The target was a bacterial DUF433 domain-containing protein with the sequence: MPLPIQADLPPLCESQDGVVRIAGTRIPLERVVRAFCAGATPEQIAQDFDVLSLEVVYAVINYYLHHRQEVDAYLATADEEAAERKAISQERFDPTGVRARLLAKRDGA

The starting design was a 72-residue minibinder: GNYDEKEFEEAADFMFEIGFEIYEKYGKSAKFSEVKRYSILDKAERELIKKFPDLDDVNVDYLSDELYEVLQ

Predicted structure:
């Protein structure tokens, strides 16, 4: 009985906002790739991101390793666009009091 | 925006409160890795969206980025 060998699509989807996320989750590709590049093992990533199976984490990392230049370029552009969206949101909303309250909680913890 | 400033402040307060609760569960005395910081964001985002389902992704991402800065 032969083994059926199939090509699987990576578990990645682009959201309407242009952010590439892990399919079925809100987790941006960026977070998994940056954790991996900072030295986290796939096992550590799957342990900490409880909605990600180890299979999914390995599939994402495999995709990155095969498409490194494209993903690195995507991440560089995404950083610039996120900074622009944040600046626009900060013009509309100013949560300065919220930041101060959270910083006080962190320091008291 | 698509919602008033008061509702946004309530969402921000909730995001940081739930993020702090999750942070407490990881312990306080040891510096923890980037993967743990990012996992706190994922957990906090899921709770935020449950409570404030009408928040748009731009504001969810903004609150996540602010929480990440505090956790550093």
């Amino acid at each position: 009985m032969p083994l059926p060998i199939q090509a699987d699509l990576p578990p990645l989807c682009e959201s309407q906002d242009g952010v590439v996320r892990i399919a079925g989750t809100r987790i941006p590709l960026e977070r998994v790739v940056r954790a991996f590049c900072a030295g986290a093992t796939p096992e550590q990533i799957a342990q900490d991101f409880d909605v990600l199976s180890l299979e999914v984490v390995y599939a994402v990392i495999n995709y990155y390793l095969h498409h490194r230049q494209e993903v690195d370029a995507y991440l560089a552009t995404a950083d610039e666009e996120a900074a622009e969206r944040k600046a626009i949101s900060q013009e509309r909303f100013d949560p300065t009091g919220v930041r101060a309250r959270l910083l006080a909680k962190r320091d008291g913890a | 925006g698509n919602y008033d400033e008061k509702e946004f402040e309530e969402a921000a307060d909730f995001m940081f409160e739930i993020g702090f609760e999750i942070y407490e569960k990881y312990g306080k005395s040891a510096k923890f890795s980037e993967v743990k910081r990012y996992s706190i964001l994922d957990k906090a985002e899921r709770e935020l969206i449950k409570k404030f389902p009408d928040l748009d992704d731009v504001n969810v991402d903004y609150l996540s980025d602010e929480l990440y800065e505090v956790l550093q």

In the starting model, binder helix 2 lay across a nonpolar patch formed by target A35, I45 and F49, bordered by acidic D48 and D50 and basic R26, R31 and R34. Binder helices 1 and 3 met the target's arginine- and lysine-rich C-terminal stretch, with helix 3 also reaching target R21 and R26. All structures and changes in binding described here were computed, not measured.

## Mutant 1: F20→E/V35→S/K36→E

The starting design served as the first baseline. Its F20, on helix 1, rested against target K105, R106 and A109, while on helix 2, V35 covered the nonpolar patch and K36 paired with target D48. The mutant was predicted to perform worse than the baseline. It could not be placed reliably on the target, but lost hydrophobic contact and repulsion from D48 were plausible causes.

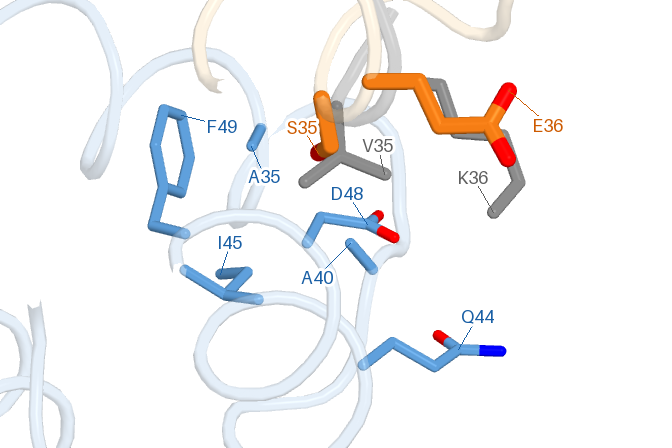
V35→S/K36→E near target A35, I45, D48 and F49, with old side chains gray, new ones orange and target residues blue. Dashes in these pictures mark polar contacts in a single prediction; a bond that most other predictions lack is treated as absent in the text.

## Mutant 2: V35→L/Y38→F/S39→A

On helix 2, V35 occupied the patch, Y38 touched target R31, R34 and F49, and S39 touched target D48 and F49. In short, predicted binding was far better, and this became the baseline. L35 reached target Q44 in place of A40, F38 kept the tyrosine's partners, and A39 retained D48. A more hydrophobic face probably suited the patch, although no single mutation could be credited.

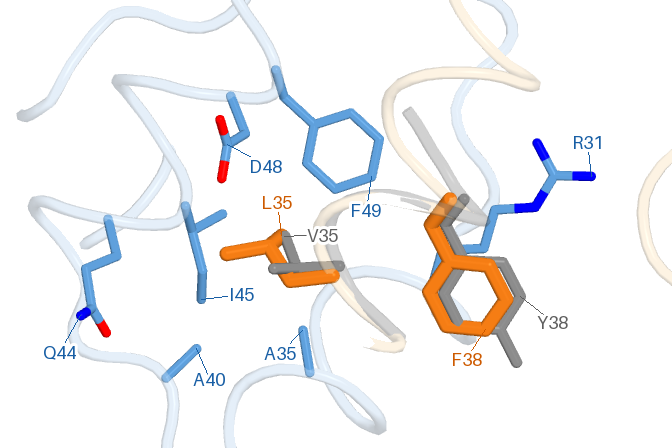
V35→L/Y38→F near target R31, Q44, I45 and F49.

## Mutant 3: F20→H/D56→T

Binder F20 lay against target R106 and A109, and loop residue D56 formed a salt bridge with target R92. The model suggested that these mutations would make the binder less potent than the baseline. H20 shifted to target K105, and T56 had no stable partner. Either the altered packing or the lost charge pair could have been responsible.

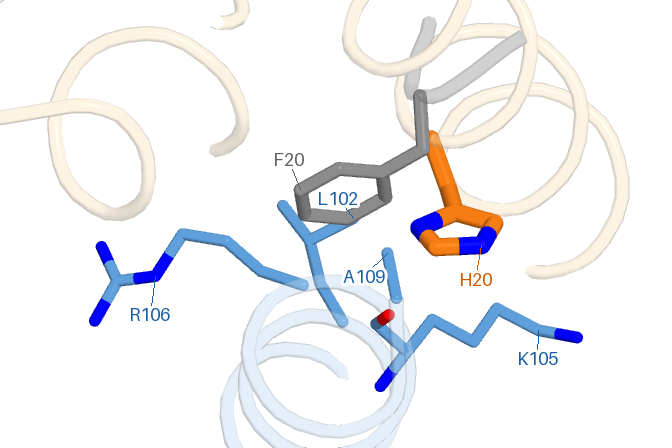
F20→H near target K105, R106 and A109.

## Mutant 4: N59→D

N59, on helix 3, leaned on target F93. Relative to the baseline, predicted binding improved, and the mutation was carried forward. D59 formed a hydrogen bond to target S89 and a salt bridge with R92, while neighbouring binder V58 gained contact with target R85. Adding negative charge with little change in size apparently suited this basic stretch.

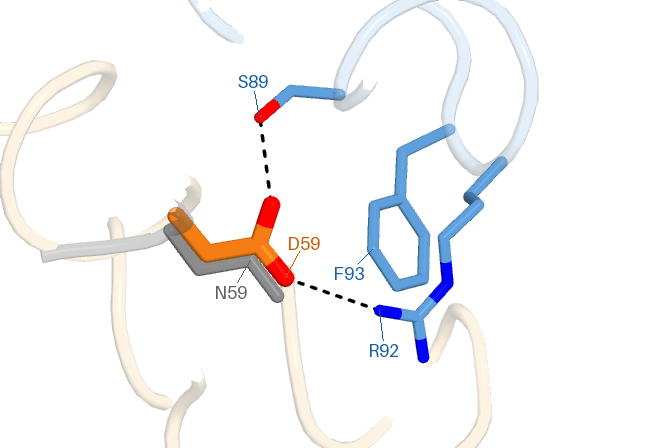
N59→D near target S89, R92 and F93.

## Mutant 5: R46→E

R46, on helix 2, paired with target D50 and touched V51. The computed result was a large regression from the baseline. E46 held no lasting contact, and a new bridge from binder K43 to target D50 did not compensate. The reversal probably turned an attraction to the site's acidic edge into a repulsion.

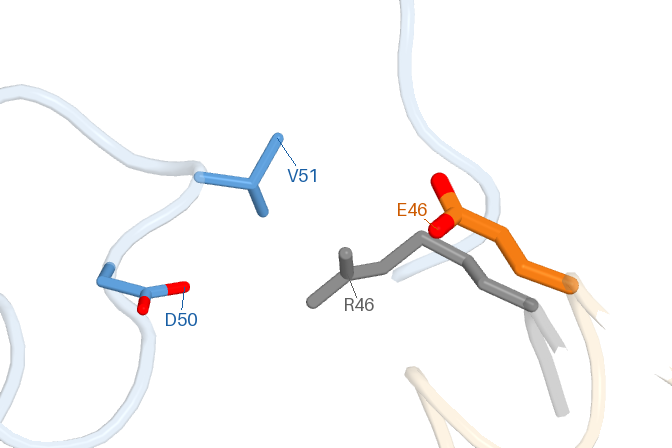
R46→E near target D50 and V51.

## Mutant 6: A39→K

A39, on helix 2, sat against target D48. The lysine form was predicted to perform far worse than the baseline. No dependable bound structure emerged. Although lysine might in principle have paired with D48, this position probably had room only for something as small as alanine or serine.

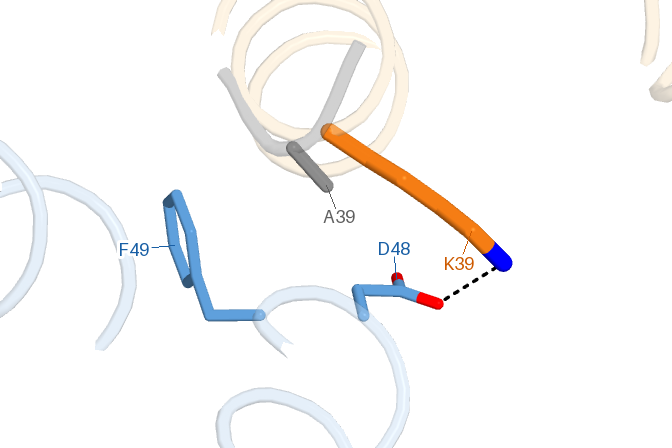
A39→K near target D48 and F49.

## Mutant 7: E69→G

E69, on helix 3, made no sustained contact with the target. In a word, the predicted effect was neutral, and the baseline was retained. G69 was equally unengaged, and a bridge from binder D61 to target R85 disappeared without evident cost. The glutamate appeared to contribute little to the interface.

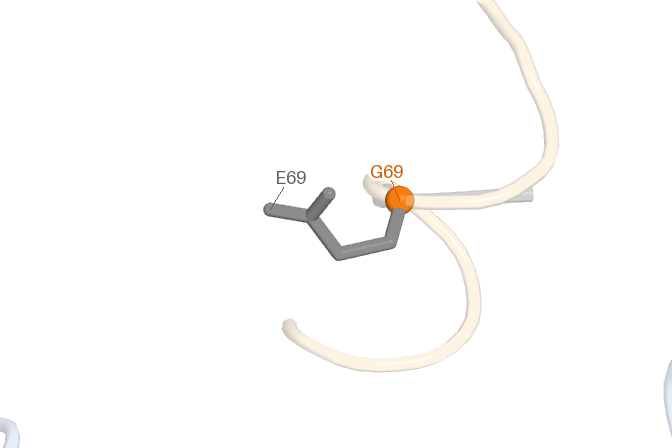
E69→G, with no target residue close enough to be drawn.

## Mutant 8: D57→K/V58→M

On helix 3, D57 paired with target R26 and V58 touched target R85. These mutations were expected to leave the binder far less potent than the baseline. The modelled complex was too uncertain to assign contacts. Lysine beside R26 was a likely source of repulsion, but the longer methionine may also have contributed.

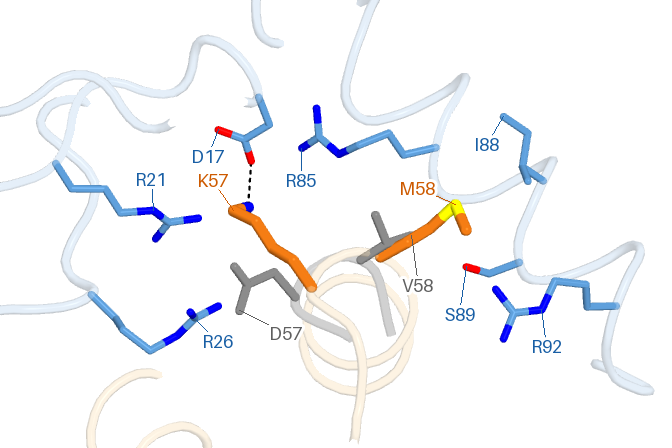
D57→K/V58→M near target D17, R26, R85 and I88.

## Mutant 9: F8→Y/D13→Y/L35→T

On helix 1, F8 touched target F93, and D13 paired with target R101 and touched K105; on helix 2, L35 spanned the patch. Predicted binding deteriorated relative to the baseline. Y8 kept F93, and Y13 hydrogen-bonded to R101 and met target L102, but T35 retained only target A35. Poorer coverage of the patch was a plausible cause, inseparable here from the lost salt bridge.

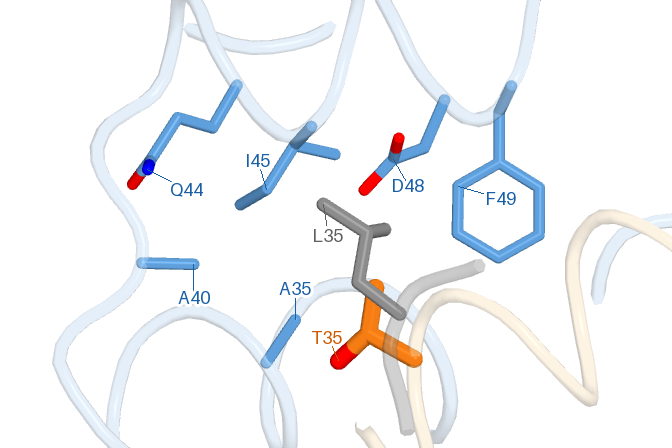
L35→T near target A35, I45, D48 and F49.

## Mutant 10: F38→A/V58→Y/E66→Y

Binder F38 contacted target R31, R34 and F49. On helix 3, V58 touched target R85, and E66 bridged target K86 and R99. The prediction marked a step back from the baseline. The new alanine kept only F49, Y58 stayed on R85, and Y66 found no regular partner. Reduced packing and the missing salt bridges may both have mattered.

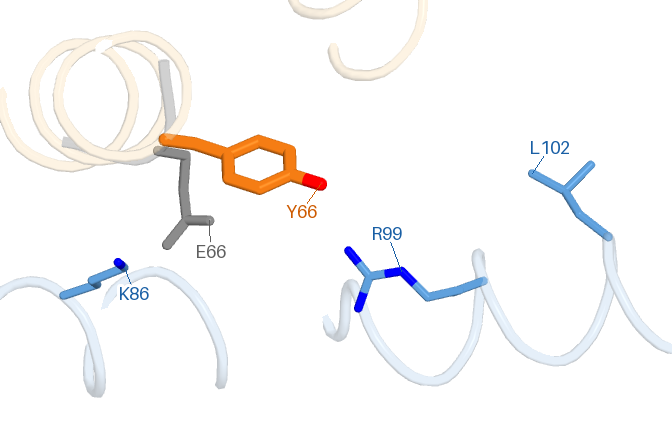
E66→Y near target K86, R99 and L102.

## Mutant 11: E34→L/F38→L

On helix 2, E34 paired with target R34, and F38 lay against target R31, R34 and F49. The double-leucine form was predicted to outperform the baseline and replaced it. L34 rested on target R34 and L38 on R31, while binder L35 gained target A40, A39 gained F49, and K43 paired with D50. The leucines may have fitted the arginines' aliphatic stems and helped the helix settle, though their separate contributions were unresolved.

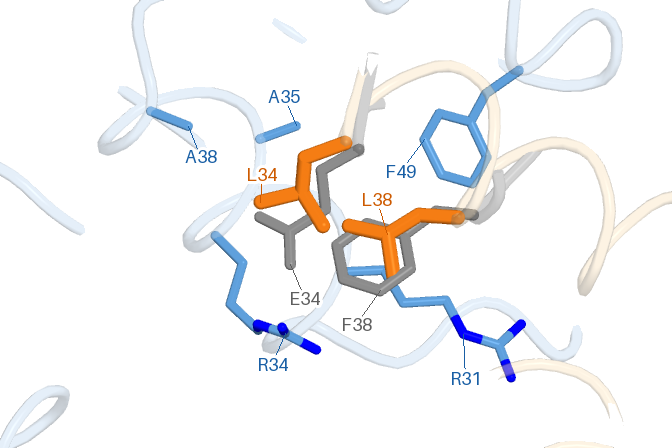
E34→L/F38→L near target R31, R34 and F49.

## Mutant 12: E24→S/D42→E/L67→F

E24, on helix 1, grazed target A109, and L67, on helix 3, grazed target L102. D42, on helix 2, touched target I27 and F49 near the like-charged D50. Put briefly, predicted binding was far worse. S24 and F67 lacked stable contacts, while E42 kept the aspartate's partners. Binder L35 lost target A35 and L38 lost R31, suggesting a shift of helix 2, but the contacts did not identify which mutation caused it.

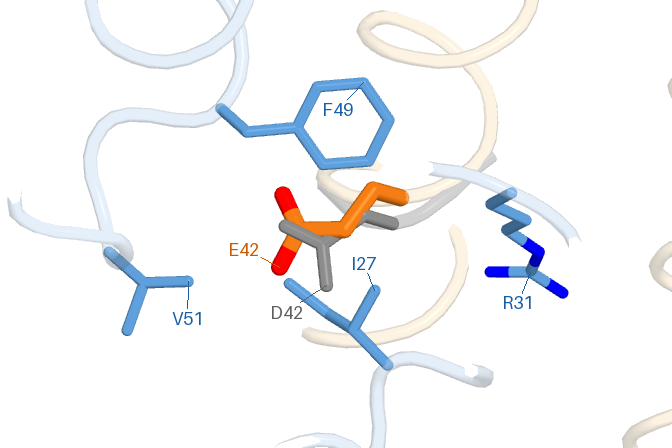
D42→E near target I27, R31, F49 and V51.

## Mutant 13: I18→V

I18, on helix 1, had no persistent target contact. The mutation was predicted to leave the binder about as potent as the baseline, and it was not adopted. V18 also stayed clear of the target, which probably explained the tolerance, although binder F16 lost contact with target K105 and R106.

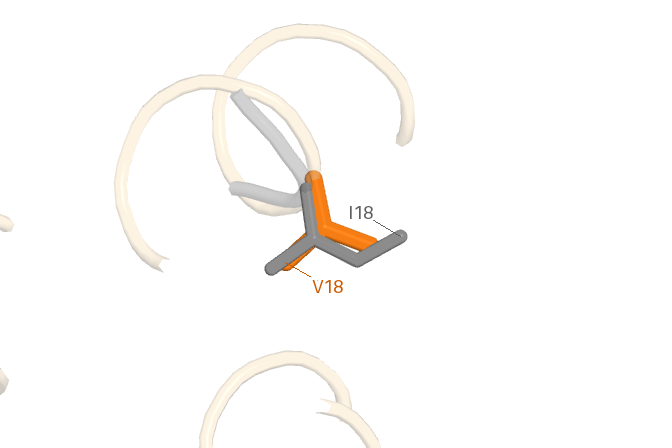
I18→V, with no target residue near enough to appear.

## Mutant 14: F20→Y/D42→I/D65→I

Binder F20 touched target R106, D42 lay on target I27 and F49, and D65, on helix 3, paired with target R85. Computed binding deteriorated sharply from the baseline. Y20 disengaged, I42 kept its packing, and I65 exchanged the salt bridge for contact with target K86. Any benefit from removing the negative charge near target D50 was apparently outweighed, perhaps by the losses at R85 and R106.

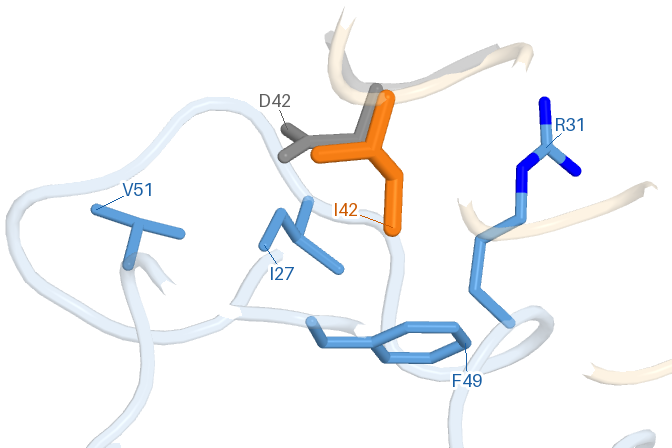
D42→I near target I27, R31, F49 and V51.

## Mutant 15: A12→Q/L41→Y

A12, on helix 1, brushed target V98, R101 and L102, while L41, on helix 2, rested on target R31. The result was a large predicted regression from the baseline. Q12 gained a hydrogen bond to R101, but Y41 lost R31, and binder L34 lost target R34. One or both of the larger side chains may have disturbed the fit.

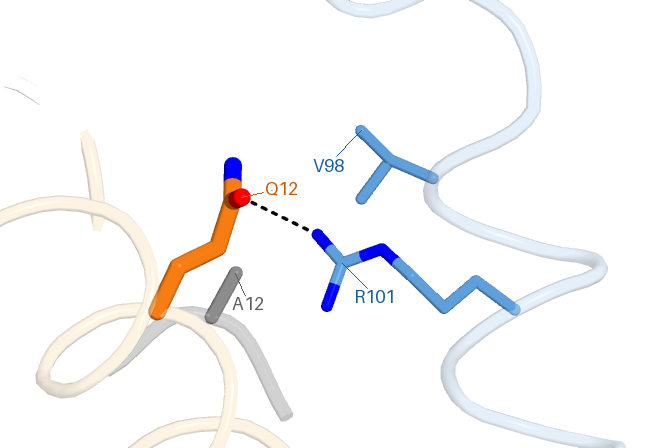
A12→Q near target V98 and R101.

## Mutant 16: F20→E/L35→S/S64→I

Binder F20 touched target R106, L35 filled the patch, and S64, on helix 3, only just reached target R31. In the model, this form bound far more weakly than the baseline. E20 paired with target K105, I64 remained marginal, and S35 traded the leucine's broad packing for a hydrogen bond to target D48. The new polar contacts probably could not replace the buried hydrophobic surface.

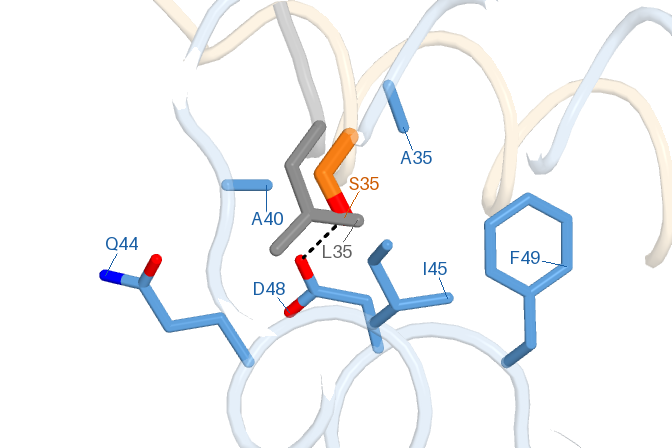
L35→S near target A35, I45, D48 and F49.

## Mutant 17: F20→L/D59→N

Binder F20 lay on target R106, and D59 engaged target S89 and R92. Overall, the prediction was neutral, and the baseline stood. L20 only skimmed R106, and N59 had no stable partner. The contacts did not explain why undoing the favourable N59→D mutation carried no net cost; the leucine may have compensated, or the aspartate may have mattered less in this background.

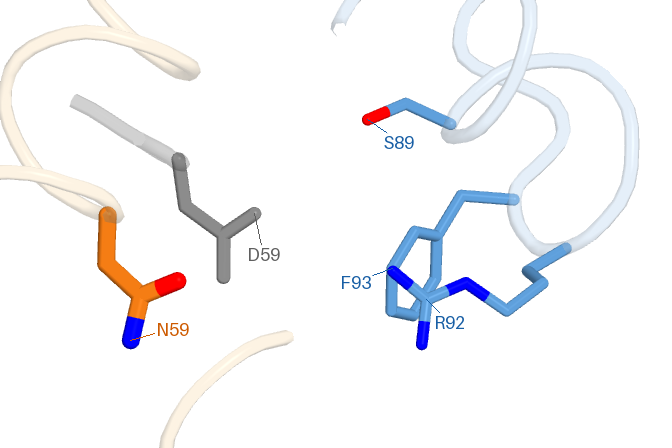
D59→N near target S89, R92 and F93.

## The final design and the target's preferences

The best design was mutant 11, predicted to bind far better than the start, with a confidently modelled interface. It carried E34→L/V35→L/Y38→L/S39→A/N59→D: GNYDEKEFEEAADFMFEIGFEIYEKYGKSAKFSLLKRLAILDKAERELIKKFPDLDDVDVDYLSDELYEVLQ

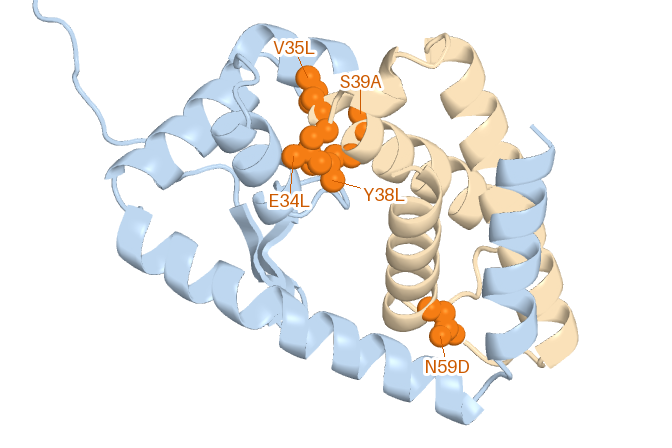
The final complex, with the target pale blue, the binder pale orange and side chains that differ from the start as orange spheres.

The predictions favoured a hydrophobic face on binder helix 2: leucine at 35 over target A35, I45 and F49, a small residue at 39, and leucines at 34, 38 and 41 against target R34 and R31. Aromatic F8, F16 and F20 on helix 1 covered the target's C-terminal stretch, although leucine at 20 was tolerated in one combination.

Around this face, the predictions favoured complementary charge. Binder K36, K43 and R46 faced target D48 and D50, with the clearest evidence for R46. Binder D57, D65 and E66 faced target arginines and lysine, as did D59, whose benefit seemed to depend on context.

The clearest changes to avoid were lysine at 39 and glutamate at 46, each predicted to be very costly alone. Combined mutants argued more tentatively against small polar residues at 35, bulkier residues at 12 or 41, replacement of D42, and loss of the salt bridges at 57, 65 and 66.